The target is [ribosomal protein bS18]-alanine N-acetyltransferase from Negativicutes.

Target sequence: MNLTFRKMVPEDASAVEIVEKACFSMPWSRQAFWEEASNDKTYYLLALDDTKVIGYVGVWILFDEAQITNVAVLPEYRNQKIGYRMMEKIMQISLQKGATAMTLEVRPSNDSALHLYEKLGFKSVGRRRNYYEDGEDAEIMWITDLAKCTNAEVI

Starting minibinder: MSAREEVREGLEQAVRRLGLEDVDVEEVLPPDLSAADLTDESADEVIRRLSELKGKPRGLNRQVRRAFAEARYLR

This is the structural model for those sequences.
Amino acid sequence: MNLTFRKMVPEDASAVEIVEKACFSMPWSRQAFWEEASNDKTYYLLALDDTKVIGYVGVWILFDEAQITNVAVLPEYRNQKIGYRMMEKIMQISLQKGATAMTLEVRPSNDSALHLYEKLGFKSVGRRRNYYEDGEDAEIMWITDLAKCTNAEVI
Amino acid sequence: MSAREEVREGLEQAVRRLGLEDVDVEEVLPPDLSAADLTDESADEVIRRLSELKGKPRGLNRQVRRAFAEARYLR
Repeated sequence: MNLTFRKMVPEDASAVEIVEKACFSMPWSRQAFWEEASNDKTYYLLALDDTKVIGYVGVWILFDEAQITNVAVLPEYRNQKIGYRMMEKIMQISLQKGATAMTLEVRPSNDSALHLYEKLGFKSVGRRRNYYEDGEDAEIMWITDLAKCTNAEVI
Repeated sequence: MSAREEVREGLEQAVRRLGLEDVDVEEVLPPDLSAADLTDESADEVIRRLSELKGKPRGLNRQVRRAFAEARYLR
């Protein structure tokens, strides 16, 4: 595997849609990703194996708060720390863009994601009831001091 | 532009991202939404109304709350 990371551009929307469809039963559309890559309040980071897009993470930043929109890694590429590395990079990028805090939602049943986020410094602050399509609650997690949880090295 | 109109614009973007382009956002937006109503409770009501119409597509909560957060920031 020749793993690299780069910023999504709108022309990547078709490749991102392939990852999206492989990871989620109700995928966002190609047009939605094109619009997200074109939005000046968002940043999407791609993970690639050579030229193949194998994962992505997105963030939306309003004022000083960053909100993760989604994290996806193709099933055959999981458990190789790709999600962790994408999250480290999106945290660095968010800090550079002026974010001081970061939040996300995650299924309480997703133990691997919970452990990953806890390792990055996220802490649970509550739940939103009946959040997901199947009625599962969302665990709400925050890093309230992003600089303290973020490696200073730049991508 | 009024608080209601700002939220309405954000909801138009949200439904497009969620693949819900057929939804008329006026059907889910409270008729008398003021700046004081830019709250989590109002976002919950919009989420509830959208859920009744279309179910809960992935990201519904986040996209609706994004629309409300953006409207609050602009004020």

Every structure and outcome here is predicted by a model, and nothing has been measured in a lab.

The first mutant is A69V, in the binder's third helix, where Ala69 rests against the target's Trp60. The modelled interface is about as good as before, so the starting design stays the parent. Valine touches the same tryptophan and finds no new partner.

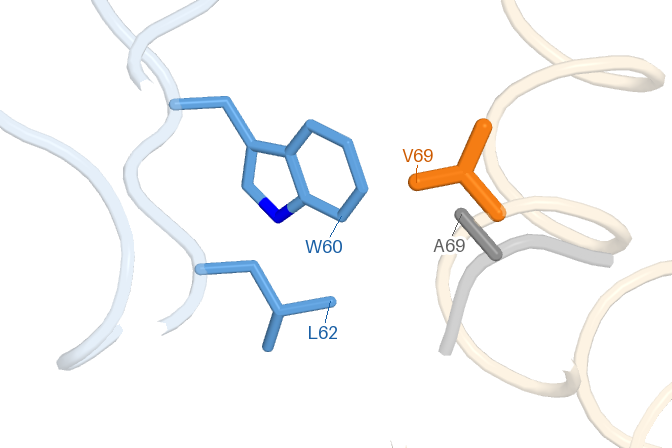
A69V beside target Trp60 and Leu62, with the old side chain gray, the new one orange and target residues blue. In every panel, a dashed line is a polar contact in that particular model; a bond that most other predictions lack is treated as absent in the text.

One turn away, R66Y replaces an arginine that forms a salt bridge with target Glu36 and lies against Trp60. By the model, binding is about as likely. Tyrosine gives up the bridge but covers target Trp60 and Leu62, so added packing may offset the lost charge pair.

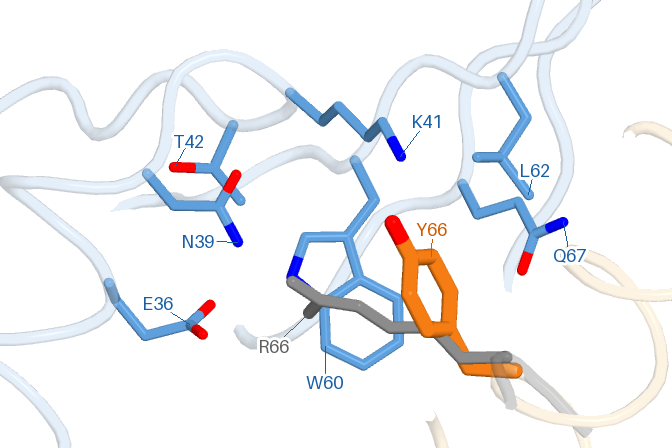
R66Y near target Glu36, Trp60 and Leu62.

R58V changes a loop arginine that pairs with target Glu20, touches Phe24 and hydrogen-bonds to Asn70. The prediction hardly moves. Valine settles against target Met26 and Glu133, while binder Asp40 gains a salt bridge to target Arg128, perhaps an even trade.

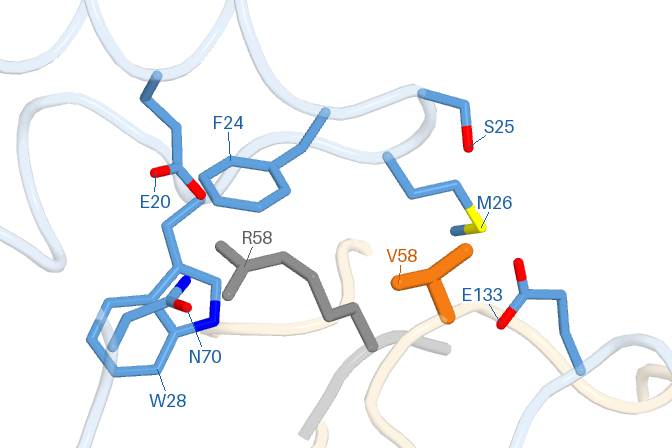
R58V among target Glu20, Phe24, Met26, Asn70 and Glu133.

In K56R/Y73M, the original loop lysine bonds to the backbone of target Asn130 and touches Tyr132 and Glu133, while the third-helix tyrosine lies on target Leu62 and Phe63. The modelled interface holds level. Arginine keeps the backbone bond and methionine covers the same hydrophobic patch, so each plausibly does the old job.

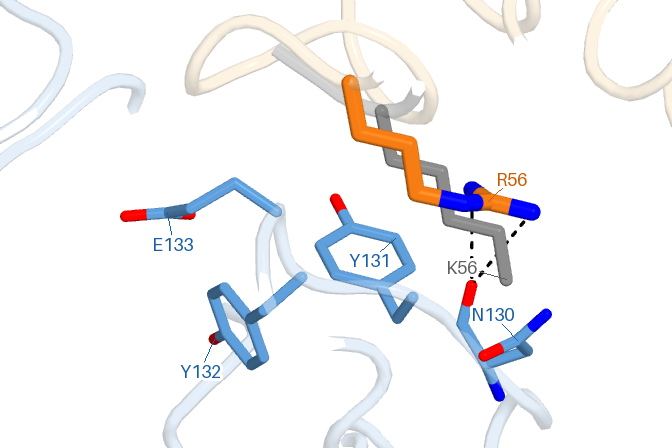
K56R beside target Asn130, Tyr132 and Glu133.

A69R returns to the alanine on target Trp60. This mutant is more likely to bind, by the model, and becomes the parent. Arginine stays on the tryptophan, pairs with target Glu65, and hydrogen-bonds to that residue's backbone and to Gln67. Its length and charge probably let it use polar partners that valine cannot.

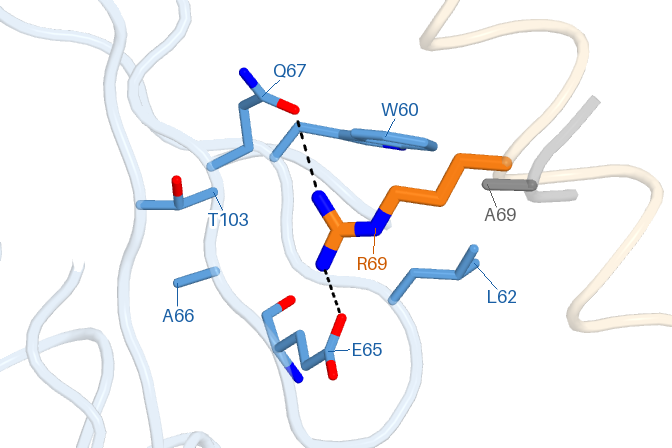
A69R with target Trp60, Glu65 and Gln67.

Y73R replaces a tyrosine that now touches target Leu62 and hydrogen-bonds to Glu65. Predicted binding is essentially unchanged, and the edit is set aside. Arginine forms salt bridges with target Asp64 and Glu65 and lies along Leu62 and Phe63; the contacts do not explain why this brings no gain.

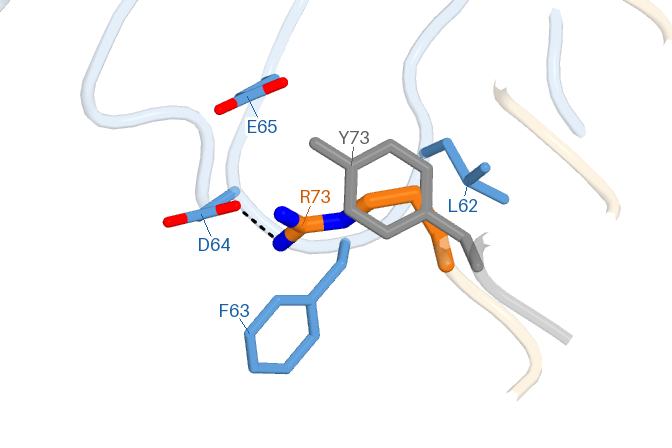
Y73R against target Leu62, Phe63, Asp64 and Glu65.

Over in the first helix, R17F removes an arginine that touches target Trp28 and pairs with Glu36. The modelled interface improves, and Phe17 is carried forward. Its ring sits against target Trp28, Ala32 and Glu36, and binder Arg58 gains packing and a backbone hydrogen bond with that tryptophan. This patch seems to value a nonpolar ring above a salt bridge.

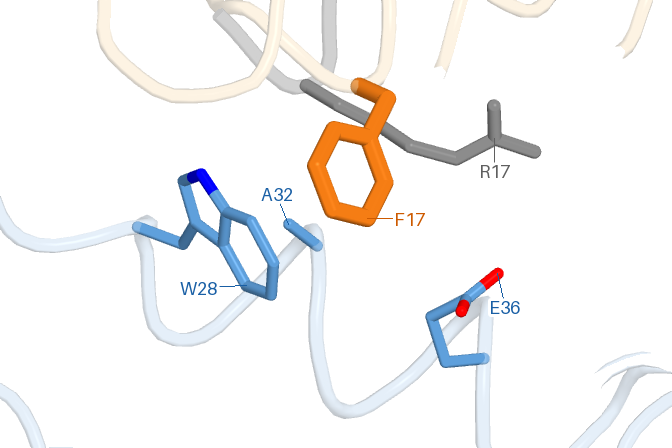
R17F at target Trp28, Ala32 and Glu36.

R62K/Y73R alters the third helix, where Arg62 touches target Gln67 and bonds to the backbone of Thr69, and binder Tyr73 lies on target Leu62 and Phe63. The model finds binding more likely, so both edits enter the parent. Lys62 pairs with target Glu105 and bonds to the backbone of Ile68, while binder Arg73 bridges to target Asp64 and Glu65. Both suit their acidic surroundings. Y73R alone made no difference earlier, which hints at the lysine, but the parent has since changed and the credit stays shared.

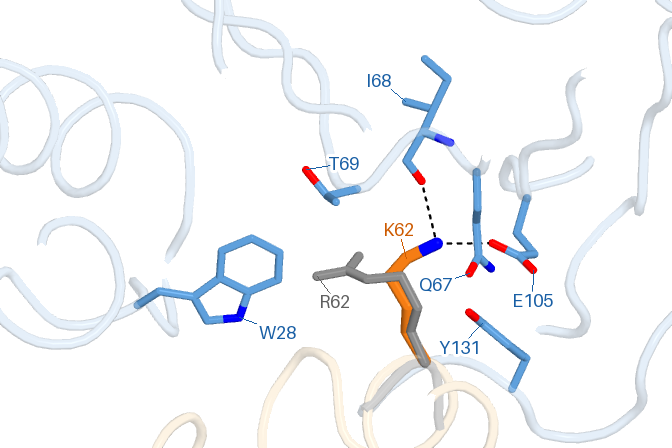
R62K among target Gln67, Ile68, Thr69 and Glu105.

F17R puts arginine back in place of the ring on target Trp28, Ala32 and Glu36. The modelled interface deteriorates sharply, and the parent stands. The salt bridge to Glu36 returns, but binder Arg58 loses its hold on target Trp28, supporting the idea that packing matters more here.

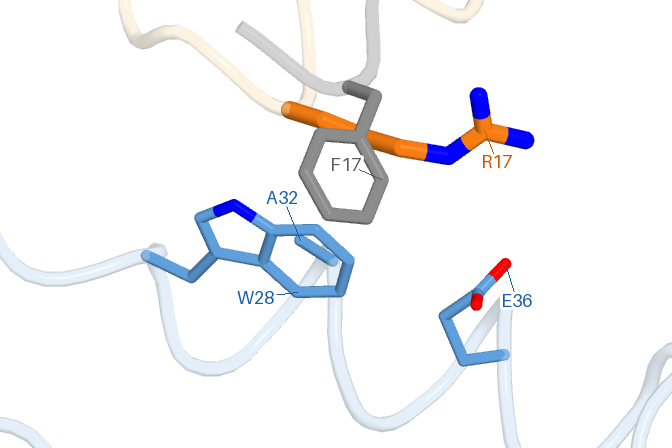
F17R beside target Trp28, Ala32 and Glu36.

F17W/K56W changes that same ring along with the lysine that bonds to the backbones of target Asn130 and Tyr132. By the model, this mutant is less likely to bind. Trp17 adds a hydrogen bond to target Glu36, binder Trp56 bonds to the backbones of target Tyr131 and Tyr132, and binder Arg16 loses its bridge to target Glu35. Extra bulk may be responsible, at either position.

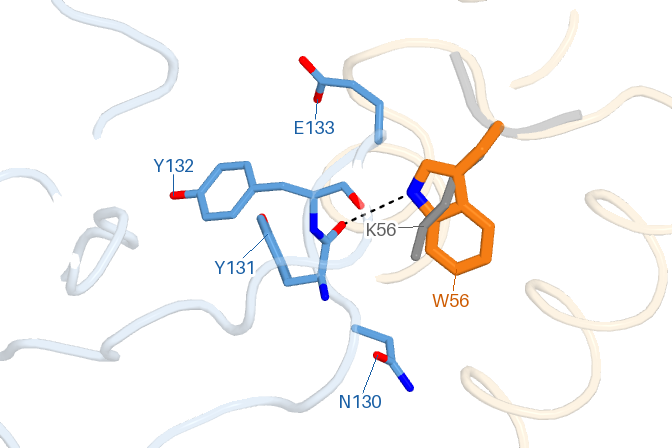
K56W with target Asn130, Tyr131, Tyr132 and Glu133.

F17Y adds only a hydroxyl to the ring on target Trp28, Ala32 and Glu36. The modelled interface deteriorates. Tyrosine keeps those neighbours and hydrogen-bonds to Glu36, yet binder Arg58 comes away from target Trp28. Accommodating the polar tip may shift the local fit.

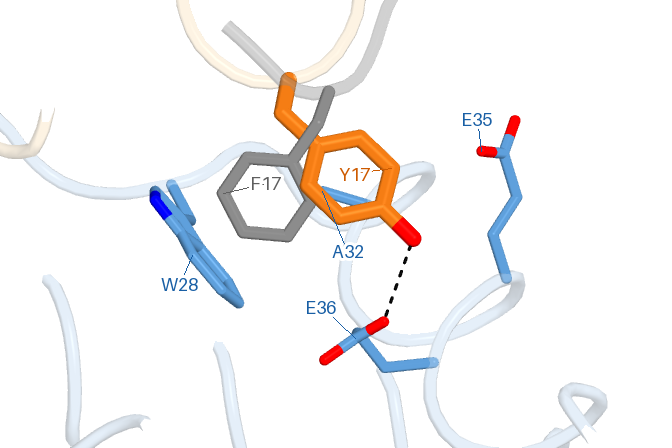
F17Y near target Trp28, Ala32, Glu35 and Glu36.

E70L replaces a third-helix glutamate that pairs with target Lys41 and rests on Trp60 and Leu62. The model sees little difference, so the parent is kept. Leucine loses the salt bridge but stays on both hydrophobic residues, where a nonpolar side chain may make up the loss.

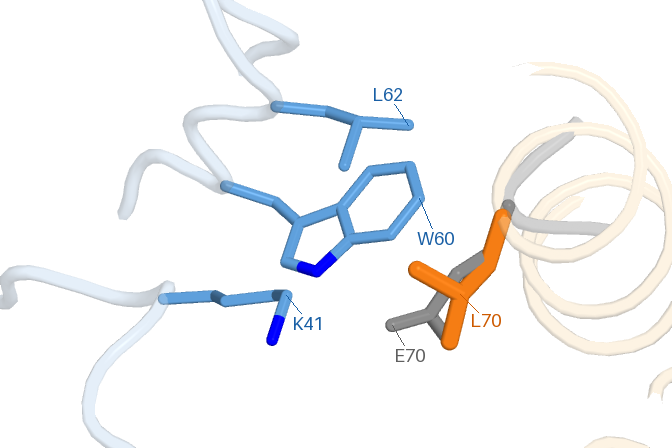
E70L beside target Lys41, Trp60 and Leu62.

R16M/F17Y changes the first-helix arginine that pairs with target Glu35, together with the neighbouring ring on target Trp28. Binding becomes less likely in the model. Methionine merely touches Glu35, and binder Tyr17 and Arg58 both lack contact with target Trp28. Since F17Y is a setback alone, the methionine's share is unclear.

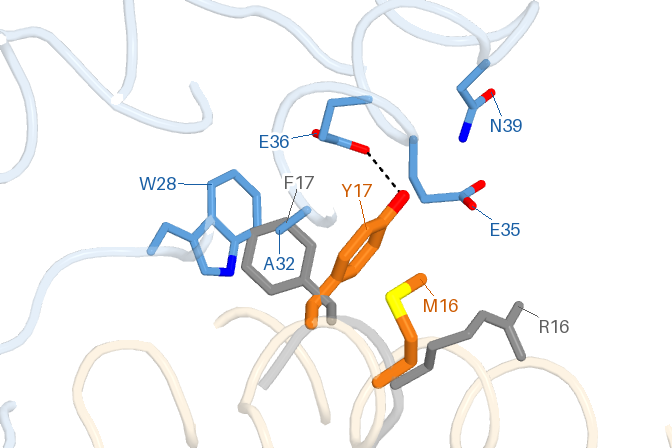
R16M/F17Y near target Trp28, Ala32, Glu35 and Glu36.

K56H swaps the loop lysine that bonds to the backbones of target Asn130 and Tyr132. The modelled interface neither improves nor deteriorates. Histidine bonds to the backbone of target Tyr131 instead and still touches Tyr132 and Glu133, which suggests that this stretch accepts several hydrogen-bonding side chains.

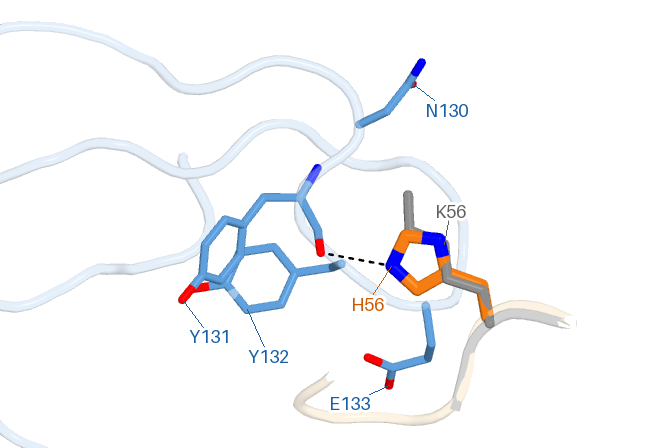
K56H with target Asn130, Tyr131, Tyr132 and Glu133.

D40N/K62E edits the second-helix aspartate paired with target Arg128 and the third-helix lysine paired with target Glu105. This mutant is far less likely to bind, by the model. Binder Asn40 has no lasting partner, and binder Glu62 puts a negative charge next to target Glu105. Lost salt bridges and repulsion are likely causes, though the two edits cannot be separated.

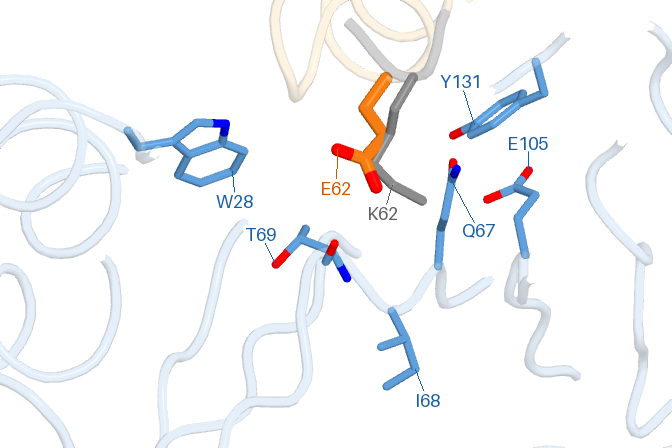
K62E among target Ile68, Thr69 and Glu105.

In N61T/R73D, both in the third helix, the asparagine bonds to the backbone of target Tyr131 and the arginine bridges to target Asp64 and Glu65. The modelled interface deteriorates. Threonine touches Tyr131 without the hydrogen bond, and aspartate stays on target Leu62 and Phe63 without either bridge. An acid probably suits that acidic edge poorly, but either edit could contribute.

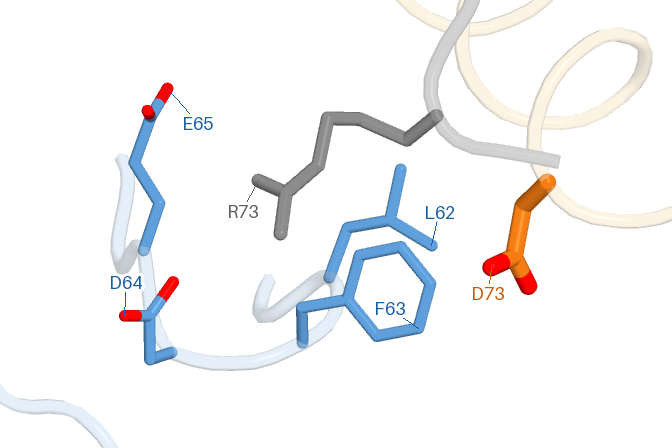
R73D against target Leu62, Phe63, Asp64 and Glu65.

R58D/R65P replaces the loop arginine that engages target Glu20, Phe24, Met26 and Trp28, and a third-helix arginine lying against the like-charged target Arg128. Predicted binding becomes much less likely. The model cannot place the binder reliably, so there are no new contacts to read. Aspartate may be repelled by target Glu20, and proline may break the helix.

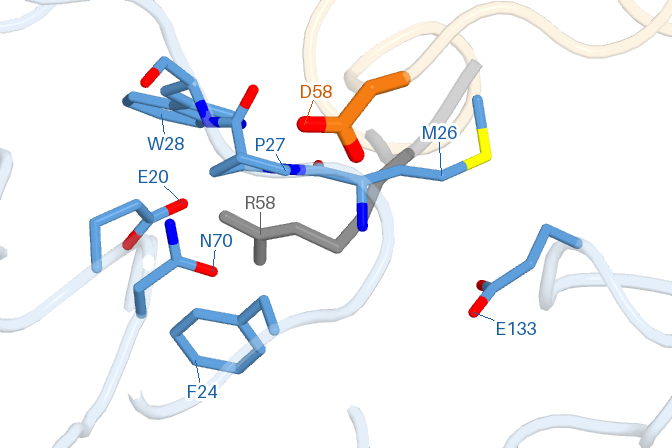
R58D among target Glu20, Phe24, Met26 and Trp28.

K56R/N61R changes the lysine bonded to the backbones of target Asn130 and Tyr132 and the asparagine bonded to that of Tyr131. The modelled interface deteriorates badly. Binder Arg56 keeps only the bond to target Asn130, binder Arg61 simply touches target Tyr131, and binder Asp40 loses its bridge to target Arg128. K56R was tolerated in an earlier pair, so crowding at position 61 is a plausible cause, though an unconfirmed one.

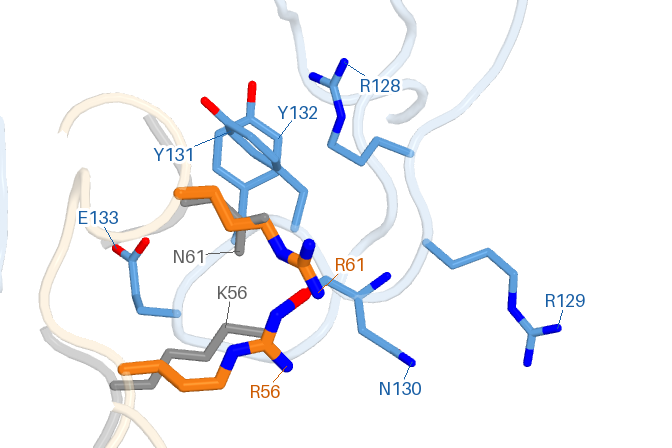
K56R/N61R near target Arg128, Asn130, Tyr131 and Tyr132.

F17S puts serine in place of the ring on target Trp28, Ala32 and Glu36. By the model, binding is far less likely. Serine only grazes target Ala32, Glu35 and Glu36 and does not reach Trp28, presumably leaving the patch uncovered.

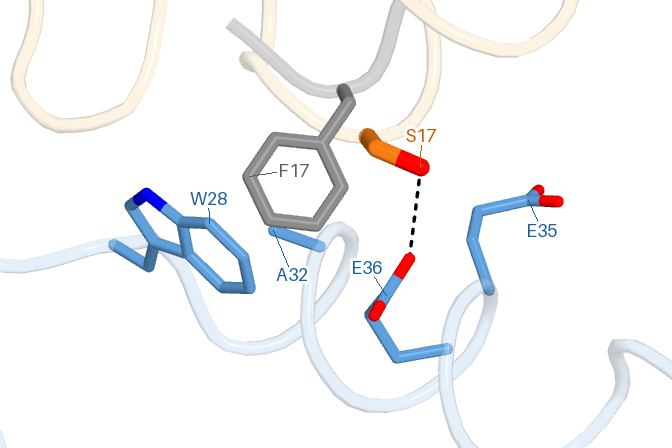
F17S beside target Trp28, Ala32, Glu35 and Glu36.

The best design carries R17F/R62K/A69R/Y73R. It is far more likely to bind than the start, by the model, and its interface is predicted with confidence.

Final minibinder: MSAREEVREGLEQAVRFLGLEDVDVEEVLPPDLSAADLTDESADEVIRRLSELKGKPRGLNKQVRRAFREARRLR

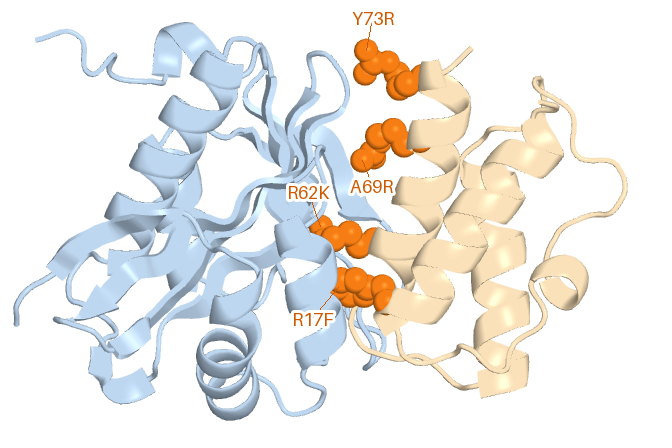
The final complex, with the target pale blue, the binder pale orange and the side chains changed from the start as orange spheres.

So what does this target want? The predictions favor phenylalanine at binder position 17, against target Trp28 and Ala32. They favor long, positive side chains along the third helix: lysine at 62 facing target Glu105, arginine at 69 on target Trp60, and arginine at 73 by target Asp64 and Glu65. Binder Arg69 keeps only its packing in the final model, so the polar contacts it first makes may not be essential. Around these, binder Asn61 bonds to the backbone of target Tyr131, and binder Arg16, Asp40 and Arg58 pair with target Glu35, Arg128 and Glu20 respectively.

Binder positions 56, 58, 66 and 70 each tolerate a substitute that keeps some packing, at least in the parent where it is tried. The predictions argue against small, charged or hydroxyl-bearing side chains at 17. On the less direct evidence of paired edits, they also argue against acids at 58, 62 and 73, proline at 65, tryptophans at 17 and 56, and giving up Asn61 or Asp40.